# Shaping a minibinder against LSm5

The target was fungal U6 snRNA-associated Sm-like protein LSm5, a subunit of ring-shaped RNA-binding complexes. Its site combined a nonpolar helix near the N-terminus, nearby loops, and strands bearing both hydrophobic and acidic side chains.

Target sequence: MSDIVLPLELIDKCIGSKIWILLTTDQEFVGKLVGFDDFVNVVLEDVEEYEGDKLISKRPKMLINSRQLAMLVPSGERTSSATKQLD

Starting 66-residue binder: PPPPVIAPFKRGYPDPEIKYSPKKEKFIRRVAKESGGKVNVIYRDEKGLRSKTLSAEEVLELLRRQ

The predicted pose of the binder on its target:
């Protein structure tokens, strides 16, 4: 099946890029993907936490356990955050 | 833009830790809208991680059934 996208290969293509993360707790983070493993635990750098369109916090590095991960978006720019830009 | 990747499911079903919520629905619909209404779902079975493309509605239906 030439249309099958291997999940780890998809994530691997995001290394070095900003990705958008939604946790099972509905918390949202955007950061640069710098590492992951076979269980889809991920490490982000330059991480920003958002609630809706509002930037809540920043951190230099964050480990997200795969049990916490609900969604990972390869192109990590939030559409609504770009509209406001700064708070 | 590429479709979003959802956390691993067990045996083709959503991970029981990933429960429906109105915020998840807004998130899924927002991201899927930018990608033609589709998302990639990553799931885990005995051979490892797999993925498949589903519509936003199909994903939401799976989450609601948990």
């Amino acid at each position: 099946m030439s249309d099958i996208v291997l999940p780890l290969e998809l994530i691997d293509k995001c290394i070095g890029s900003k990705i958008w993360i939604l946790l099972t707790t509905d918390q949202e983070f955007v950061g640069k993907l710098v590492g992951f493993d076979d269980f889809v635990n991920v490490v982000l750098e330059d991480v920003e936490e958002y609630e809706g369109d509002k930037l809540i916090s920043k951190r230099p590095k964050m480990l997200i356990n795969s049990r916490q991960l609900a969604m990972l978006v390869p192109s990590g720019e939030r559409t609504s955050s770009a509209t406001k830009q700064l708070d | 833009p590429p479709p979003p990747v959802i956390a691993p499911f067990k045996r083709g079903y959503p991970d029981p830790e990933i429960k429906y919520s109105p915020k998840k629905e807004k998130f899924i619909r927002r991201v899927a809208k930018e990608s033609g209404g589709k998302v990639n779902v990553i799931y885990r079975d005995e051979k490892g991680l797999r993925s498949k493309t589903l519509s936003a509605e199909e994903v939401l239906e799976l989450l609601r059934r948990q």

All structures and outcomes here were computed predictions, not experimental measurements. Each step edited the running best binder, and its edits were carried forward only where stated.

## The binder's helix and strands

Step 1 changed arginine 30 to glutamate and leucine 49 to isoleucine. Arg30 had touched target Trp20 and paired with Glu28, while Leu49 lay against target Pro7, Leu8 and Val40. In a word, the predicted effect was neutral. Glu30 made no lasting contact and Ile49 kept only target Pro7, suggesting that the lost contacts were dispensable.

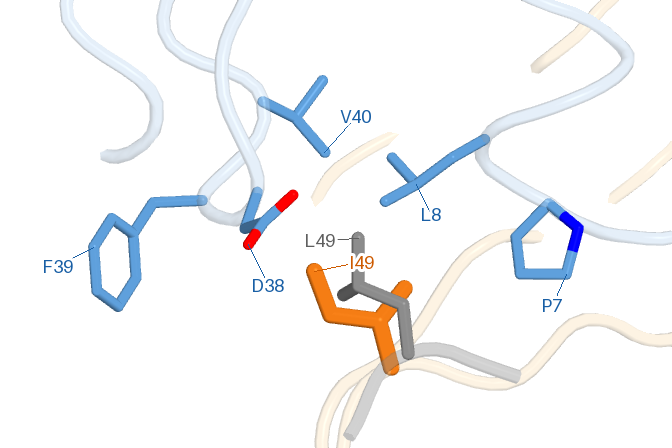
Leucine 49 (gray) to isoleucine (orange), with target Pro7, Leu8 and Val40 (blue). Only one of the repeated predictions is pictured each time, with dashes for its possible hydrogen bonds; the discussion ignores those that don't recur across predictions.

Step 2 changed proline 4 to asparagine and isoleucine 42 to phenylalanine. Pro4 had grazed target Val73 and Pro74, and Ile42 had met target Pro7 and Ile11. With these edits in place, predicted engagement improved, and both were kept. Asn4 settled against target Pro74 and Phe42 against target Pro7 and Leu10, so closer packing at either spot may have helped.

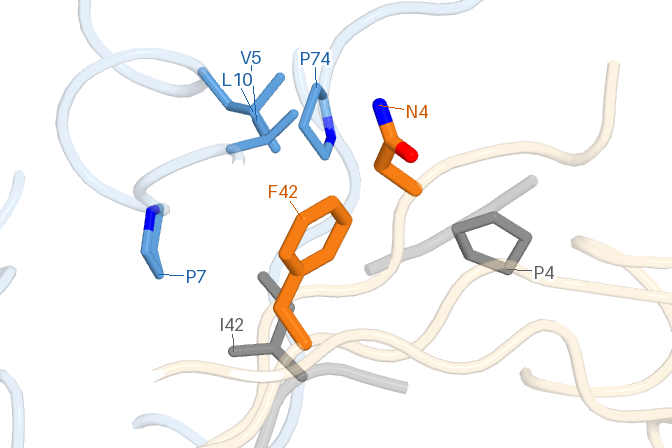
Isoleucine 42 to phenylalanine and proline 4 to asparagine, overlaid on the new pose near target Pro7, Leu10 and Pro74.

Step 3 changed proline 8 to phenylalanine, phenylalanine 27 to aspartate and glutamate 34 to arginine. Pro8 had touched target Ala70, Phe27 had covered target Trp20, Leu22, Glu28, Met71 and Val73, and Glu34 had lacked a partner. Our calculations indicated that the trio favored complex formation, and it was kept.

The binder shifted, with Phe8 grazing target Ala70 and Asp27 retaining target Trp20 and Met71. Arg34 paired with target Glu77, while binder Lys23 reached target Leu22 and took over from Arg30 in the salt bridge to target Glu28. This rearrangement may have outweighed the lost aromatic packing.

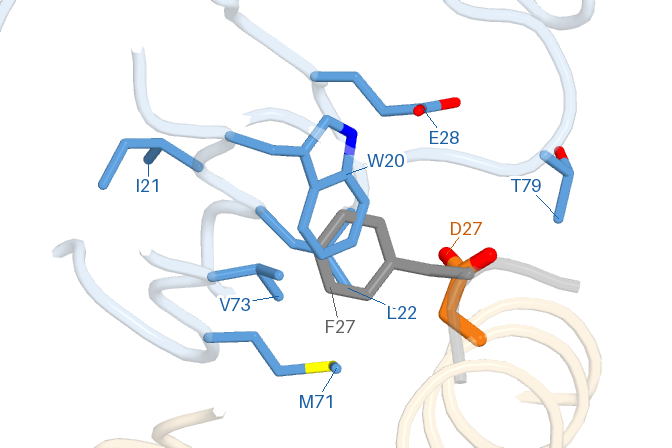
Phenylalanine 27 to aspartate, near target Trp20, Leu22, Glu28 and Met71.

Step 4 changed proline 3 to glutamine and serine 51 to leucine. The old residues had skimmed target Pro74 and Pro7, respectively. The prediction, in a word, was neutral. Gln3 found no partner, and Leu51 rested on target Pro7 and Leu10, a gain perhaps offset by lost polar contacts with target Ser66 and Arg67.

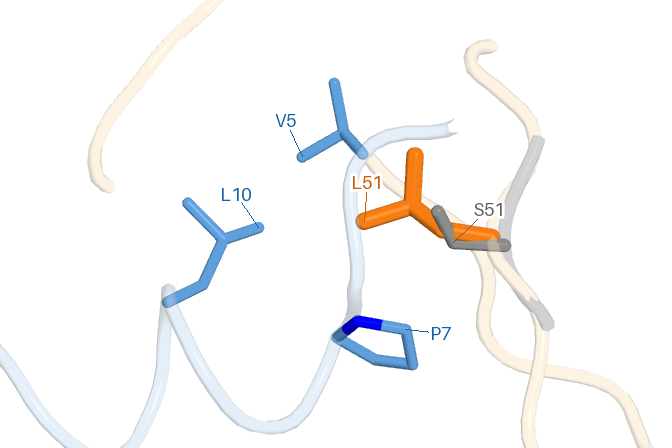
Serine 51 to leucine, near target Val5, Pro7 and Leu10.

## Around the target's acidic strand

Step 5 changed asparagine 4 to phenylalanine, isoleucine 18 to tryptophan and lysine 24 to arginine. Asn4 had brushed target Leu72 through Ser75, and the loop residue Ile18 had touched target Ala70. Lys24, on the helix, had bonded to the target's Thr24 backbone and paired with its Asp26. With these edits, modelled engagement was worse than for the running best.

Arg24 preserved those bonds and both aromatics added contacts, but hydrogen bonds from binder Lys10 and Ser21 disappeared. The extra bulk may have disturbed the fit.

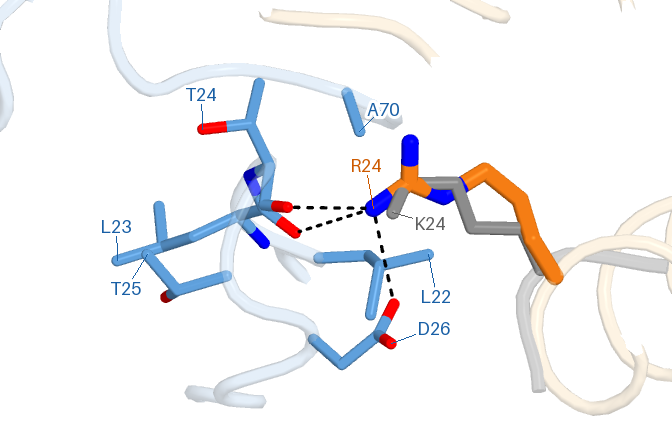
Lysine 24 to arginine, near target Thr24 and Asp26.

Step 6 changed lysine 24 to tyrosine and phenylalanine 42 to valine. Lys24 had held target Thr24 and Asp26, and Phe42 had covered target Pro7, Leu10 and Ile11. Our calculations indicated that the pair strongly disfavored complex formation. Val42 kept the same partners, but the binder shifted and Tyr24 moved onto target Trp20, Leu22 and Met71. Nonpolar packing was perhaps a poor substitute for lysine's polar bonds.

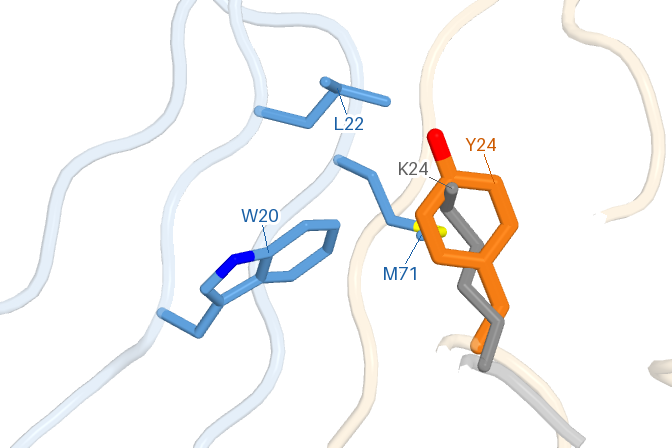
Lysine 24 to tyrosine, overlaid on the new pose near target Trp20, Leu22 and Met71.

Step 7 changed serine 21 to asparagine and leucine 49 to glutamate. Ser21 had hydrogen-bonded to target Asp26, and Leu49 had touched target Pro7 and Leu8. In short, the prediction was far worse. The binder could not be placed reliably, so no contacts explained the loss, though a charge facing that nonpolar patch was a plausible cause.

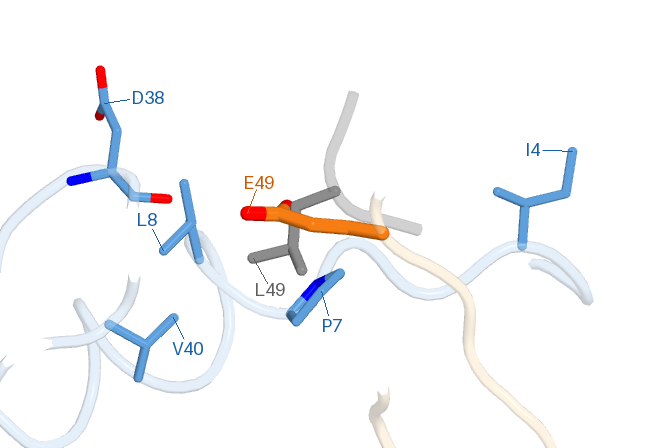
Leucine 49 to glutamate, near target Pro7, Leu8 and Asp38.

Step 8 changed isoleucines 18 and 28 to tryptophan. They had rested on target Ala70 and Met71, respectively. With both rings in place, predicted engagement fell far below the running best. Those contacts survived, and Trp18 added target Thr24, but binder Lys23 lost target Leu22 and binder Asp27 lost target Met71. The rings may have crowded their neighbors.

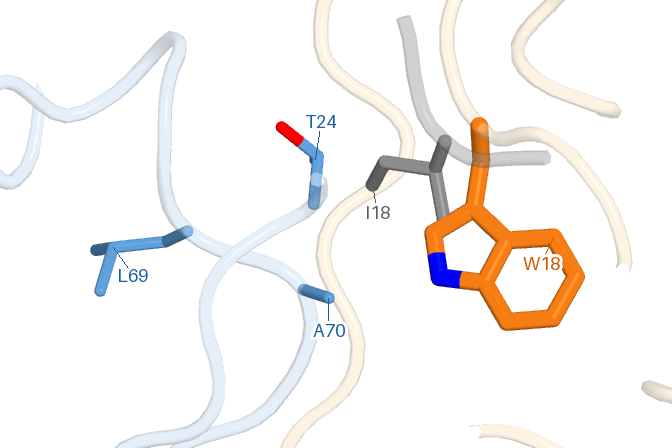
Isoleucine 18 to tryptophan, near target Thr24, Leu69 and Ala70.

Step 9 changed lysine 23 to leucine and arginine 30 to serine. Lys23 had lain across target Leu22 and Asp26 and paired with Glu28, while Arg30 touched target Thr79. The calculations indicated that these edits heavily disfavored binding. Ser30 kept its partner, but Leu23 moved to target Met71 as the binder shifted, possibly for want of the salt bridge.

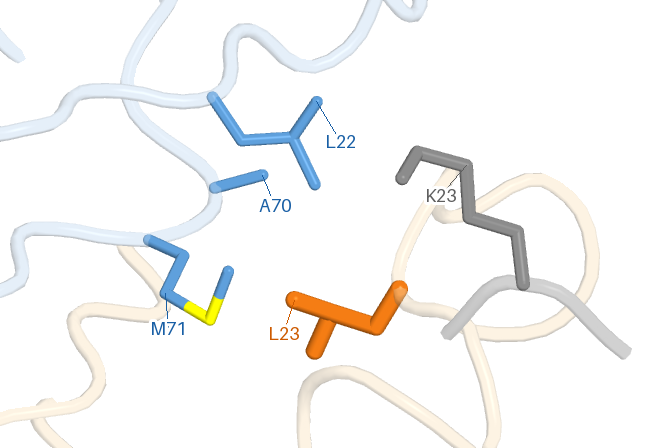
Lysine 23 to leucine, overlaid on the new pose near target Leu22, Ala70 and Met71.

Step 10 changed lysine 23 to arginine and lysine 24 to tryptophan. The lysines had paired with target Glu28 and Asp26, respectively. Summed up, the predicted result was far worse. Arg23 kept its salt bridge but left target Leu22, while Trp24 hydrogen-bonded to target Asp26 and touched Ala70. Keeping one positive charge here was apparently not enough.

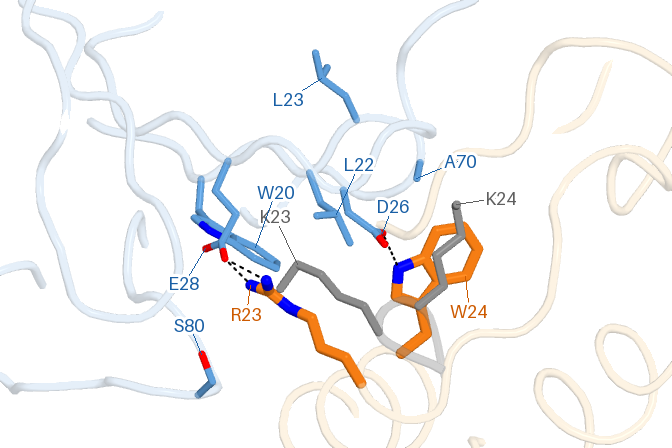
Lysine 23 to arginine and lysine 24 to tryptophan, near target Asp26, Glu28 and Ala70.

## The strand edge and the helix face

Step 11 changed valine 5 to phenylalanine and lysine 23 to glycine. Val5 had shared a backbone hydrogen bond with target Leu72, and Lys23 had spanned target Leu22, Asp26 and Glu28. With these edits, the target was predicted to be engaged far less well. The binder moved, Phe5 touched target Ile11 and Leu72 without the backbone bond, and Gly23 held nothing. Either loss could have loosened the complex.

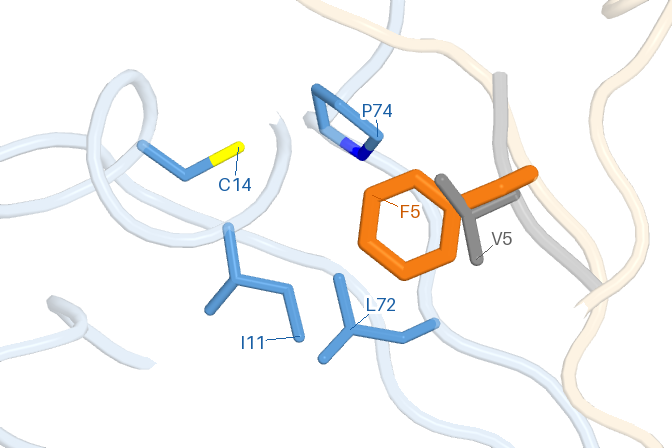
Valine 5 to phenylalanine, near target Ile11, Cys14 and Leu72.

Step 12 changed alanine 7 to valine and valine 31 to lysine. Ala7 had bonded backbone to backbone with target Ala70, and Val31 had touched target Val73. Our calculations indicated that the pair favored complex formation, and both were kept.

Val7 made only glancing contact, and the backbone bond passed to binder Phe8. Lys31 stretched over target Trp20, Met71 and Val73 to bond with the Glu77 backbone. Its long carbon chain and polar tip seemed suited to that surface, though the edits were not tested separately.

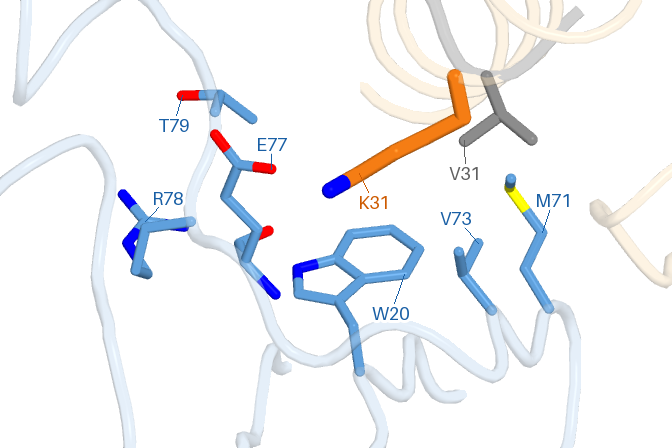
Valine 31 to lysine, near target Trp20, Met71, Val73 and Glu77.

## The binder's helix and the target's loops

Step 13 changed lysine 23 to tyrosine, lysine 24 to asparagine and arginine 44 to isoleucine. The lysines had paired with target Glu28 and Asp26, while Arg44 bonded to the target's Asp38 backbone and touched its Phe39. Put briefly, the prediction was far worse. No trustworthy arrangement emerged, perhaps because polar anchors were removed from two regions at once.

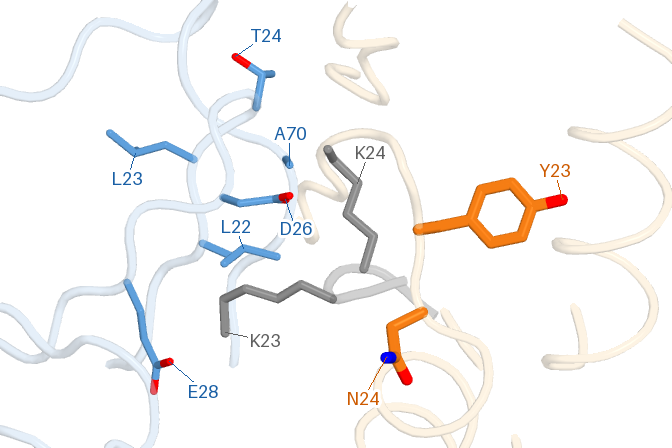
Lysine 23 to tyrosine and lysine 24 to asparagine, overlaid on the earlier pose near target Thr24, Asp26 and Glu28.

Step 14 changed lysine 23 to glutamate and arginine 44 to proline, replacing the partners of target Glu28 and Asp38. With these edits, modelled engagement was worse than for the running best. Neither new residue made lasting contact. Glutamate was probably repelled by the acidic strand, and proline could not donate a hydrogen bond. The contacts did not explain why this charge reversal fared less badly than the other Lys23 variants.

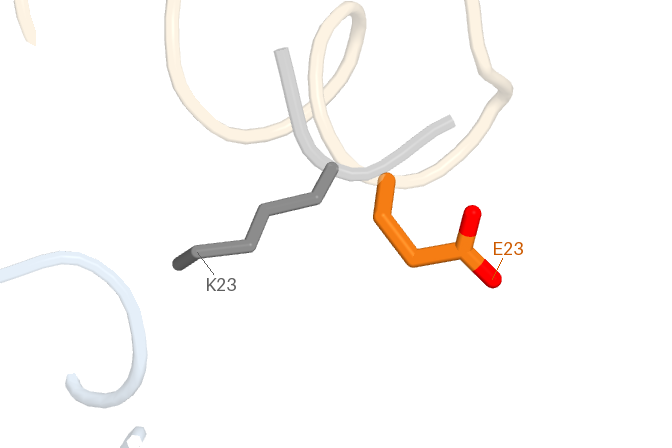
Lysine 23 to glutamate, overlaid on the new pose with no target residue near enough to draw.

Step 15 changed arginine 30 to serine, lysine 31 to isoleucine and leucine 49 to alanine. Arg30 had grazed target Thr79, Lys31 had spanned target Trp20, Met71, Val73 and Glu77, and Leu49 had covered target Pro7 and Leu8. The calculations indicated that the set disfavored binding. Ser30 rested on target Thr79, but Ile31 kept only target Trp20 and Ala49 scarcely reached target Pro7. The shorter side chains probably covered too little surface.

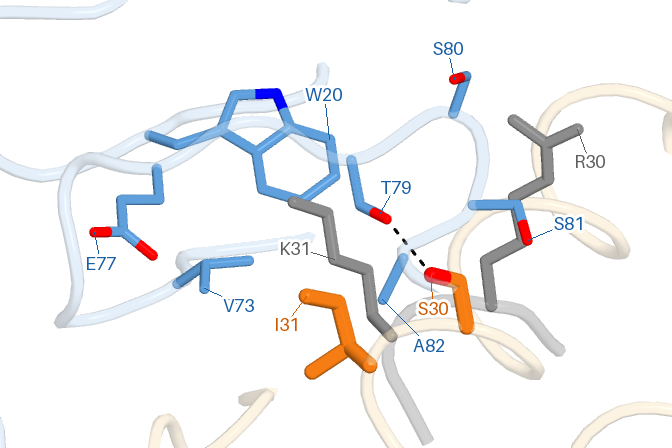
Lysine 31 to isoleucine and arginine 30 to serine, near target Trp20, Val73, Glu77 and Thr79.

Step 16 changed proline 14 to lysine and arginine 34 to threonine. Pro14 had sat in a loop without a partner, while Arg34 paired with target Glu77. In a word, the prediction was better, and both edits were kept. Neither new residue made steady contact, and although binder Phe8 gained packing against target Ala70, the contacts left the improvement largely unexplained.

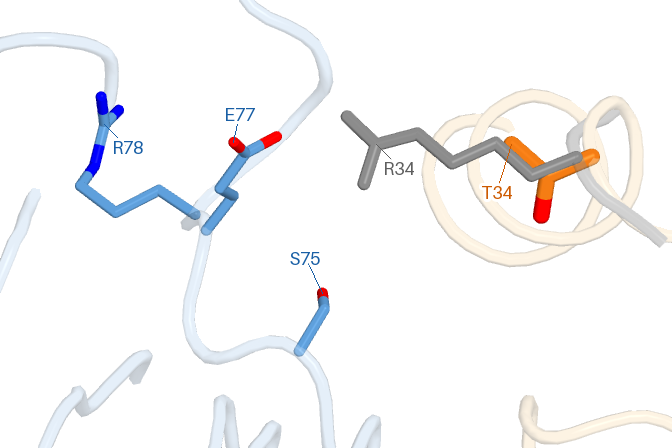
Arginine 34 to threonine, near target Ser75, Glu77 and Arg78.

Step 17 changed lysine 23 to tyrosine and arginine 44 to lysine. Lys23 had paired with target Glu28, and Arg44 had bonded to the backbone of target Asp38 and Phe39. With these edits, predicted engagement was far worse. The complex could not be modelled with confidence, a result consistent with a need for Lys23, Arg44 or both.

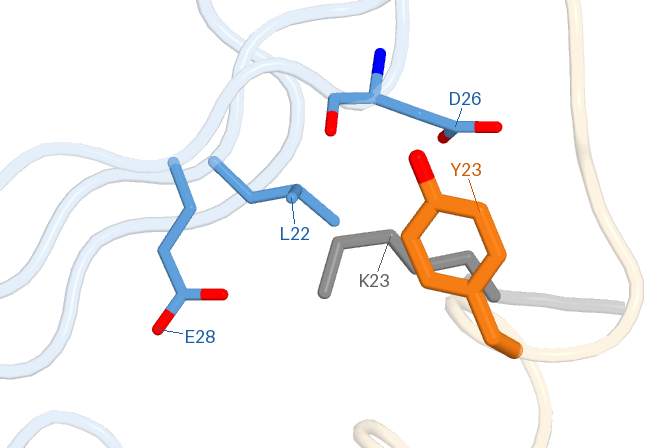
Lysine 23 to tyrosine, overlaid on the earlier pose near target Leu22, Asp26 and Glu28.

## The whole interface

The best design came from step 16 and also drew on steps 2, 3 and 12. It had a confidently modelled interface and was predicted to be far better than the start.

Final sequence: PPPNVIVFFKRGYKDPEIKYSPKKEKDIRRKAKTSGGKVNVFYRDEKGLRSKTLSAEEVLELLRRQ

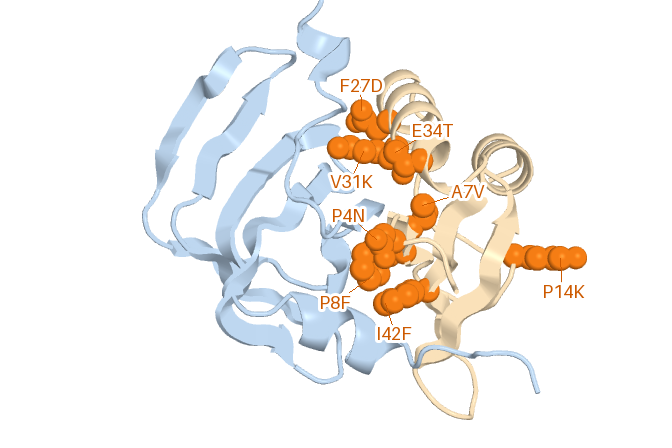
The final complex, with the target pale blue, the binder pale orange and side chains changed from the start as orange spheres.

The predictions favored lysines at binder positions 23 and 24, facing target Glu28 and Asp26, with binder Ser21 hydrogen-bonding alongside. Every step that replaced one of these fared worse, though always with other edits present. Over target Trp20 and Met71, the favored design used Asp27, Ile28 and a long Lys31.

Its Ile6 and Phe8 added hydrophobic packing and backbone bonds to target Leu72 and Ala70. Nonpolar Phe42 and Leu49 covered the target's N-terminal helix, while binder Lys10 and Arg44 bonded to the target's backbone around Ser66 and Asp38.

The predictions argued against combinations that removed either helix lysine's charge, put tryptophan at binder positions 18 or 28, replaced Arg44, or made position 49 tiny or acidic. They favored keeping these polar anchors intact over adding bulk for extra contacts.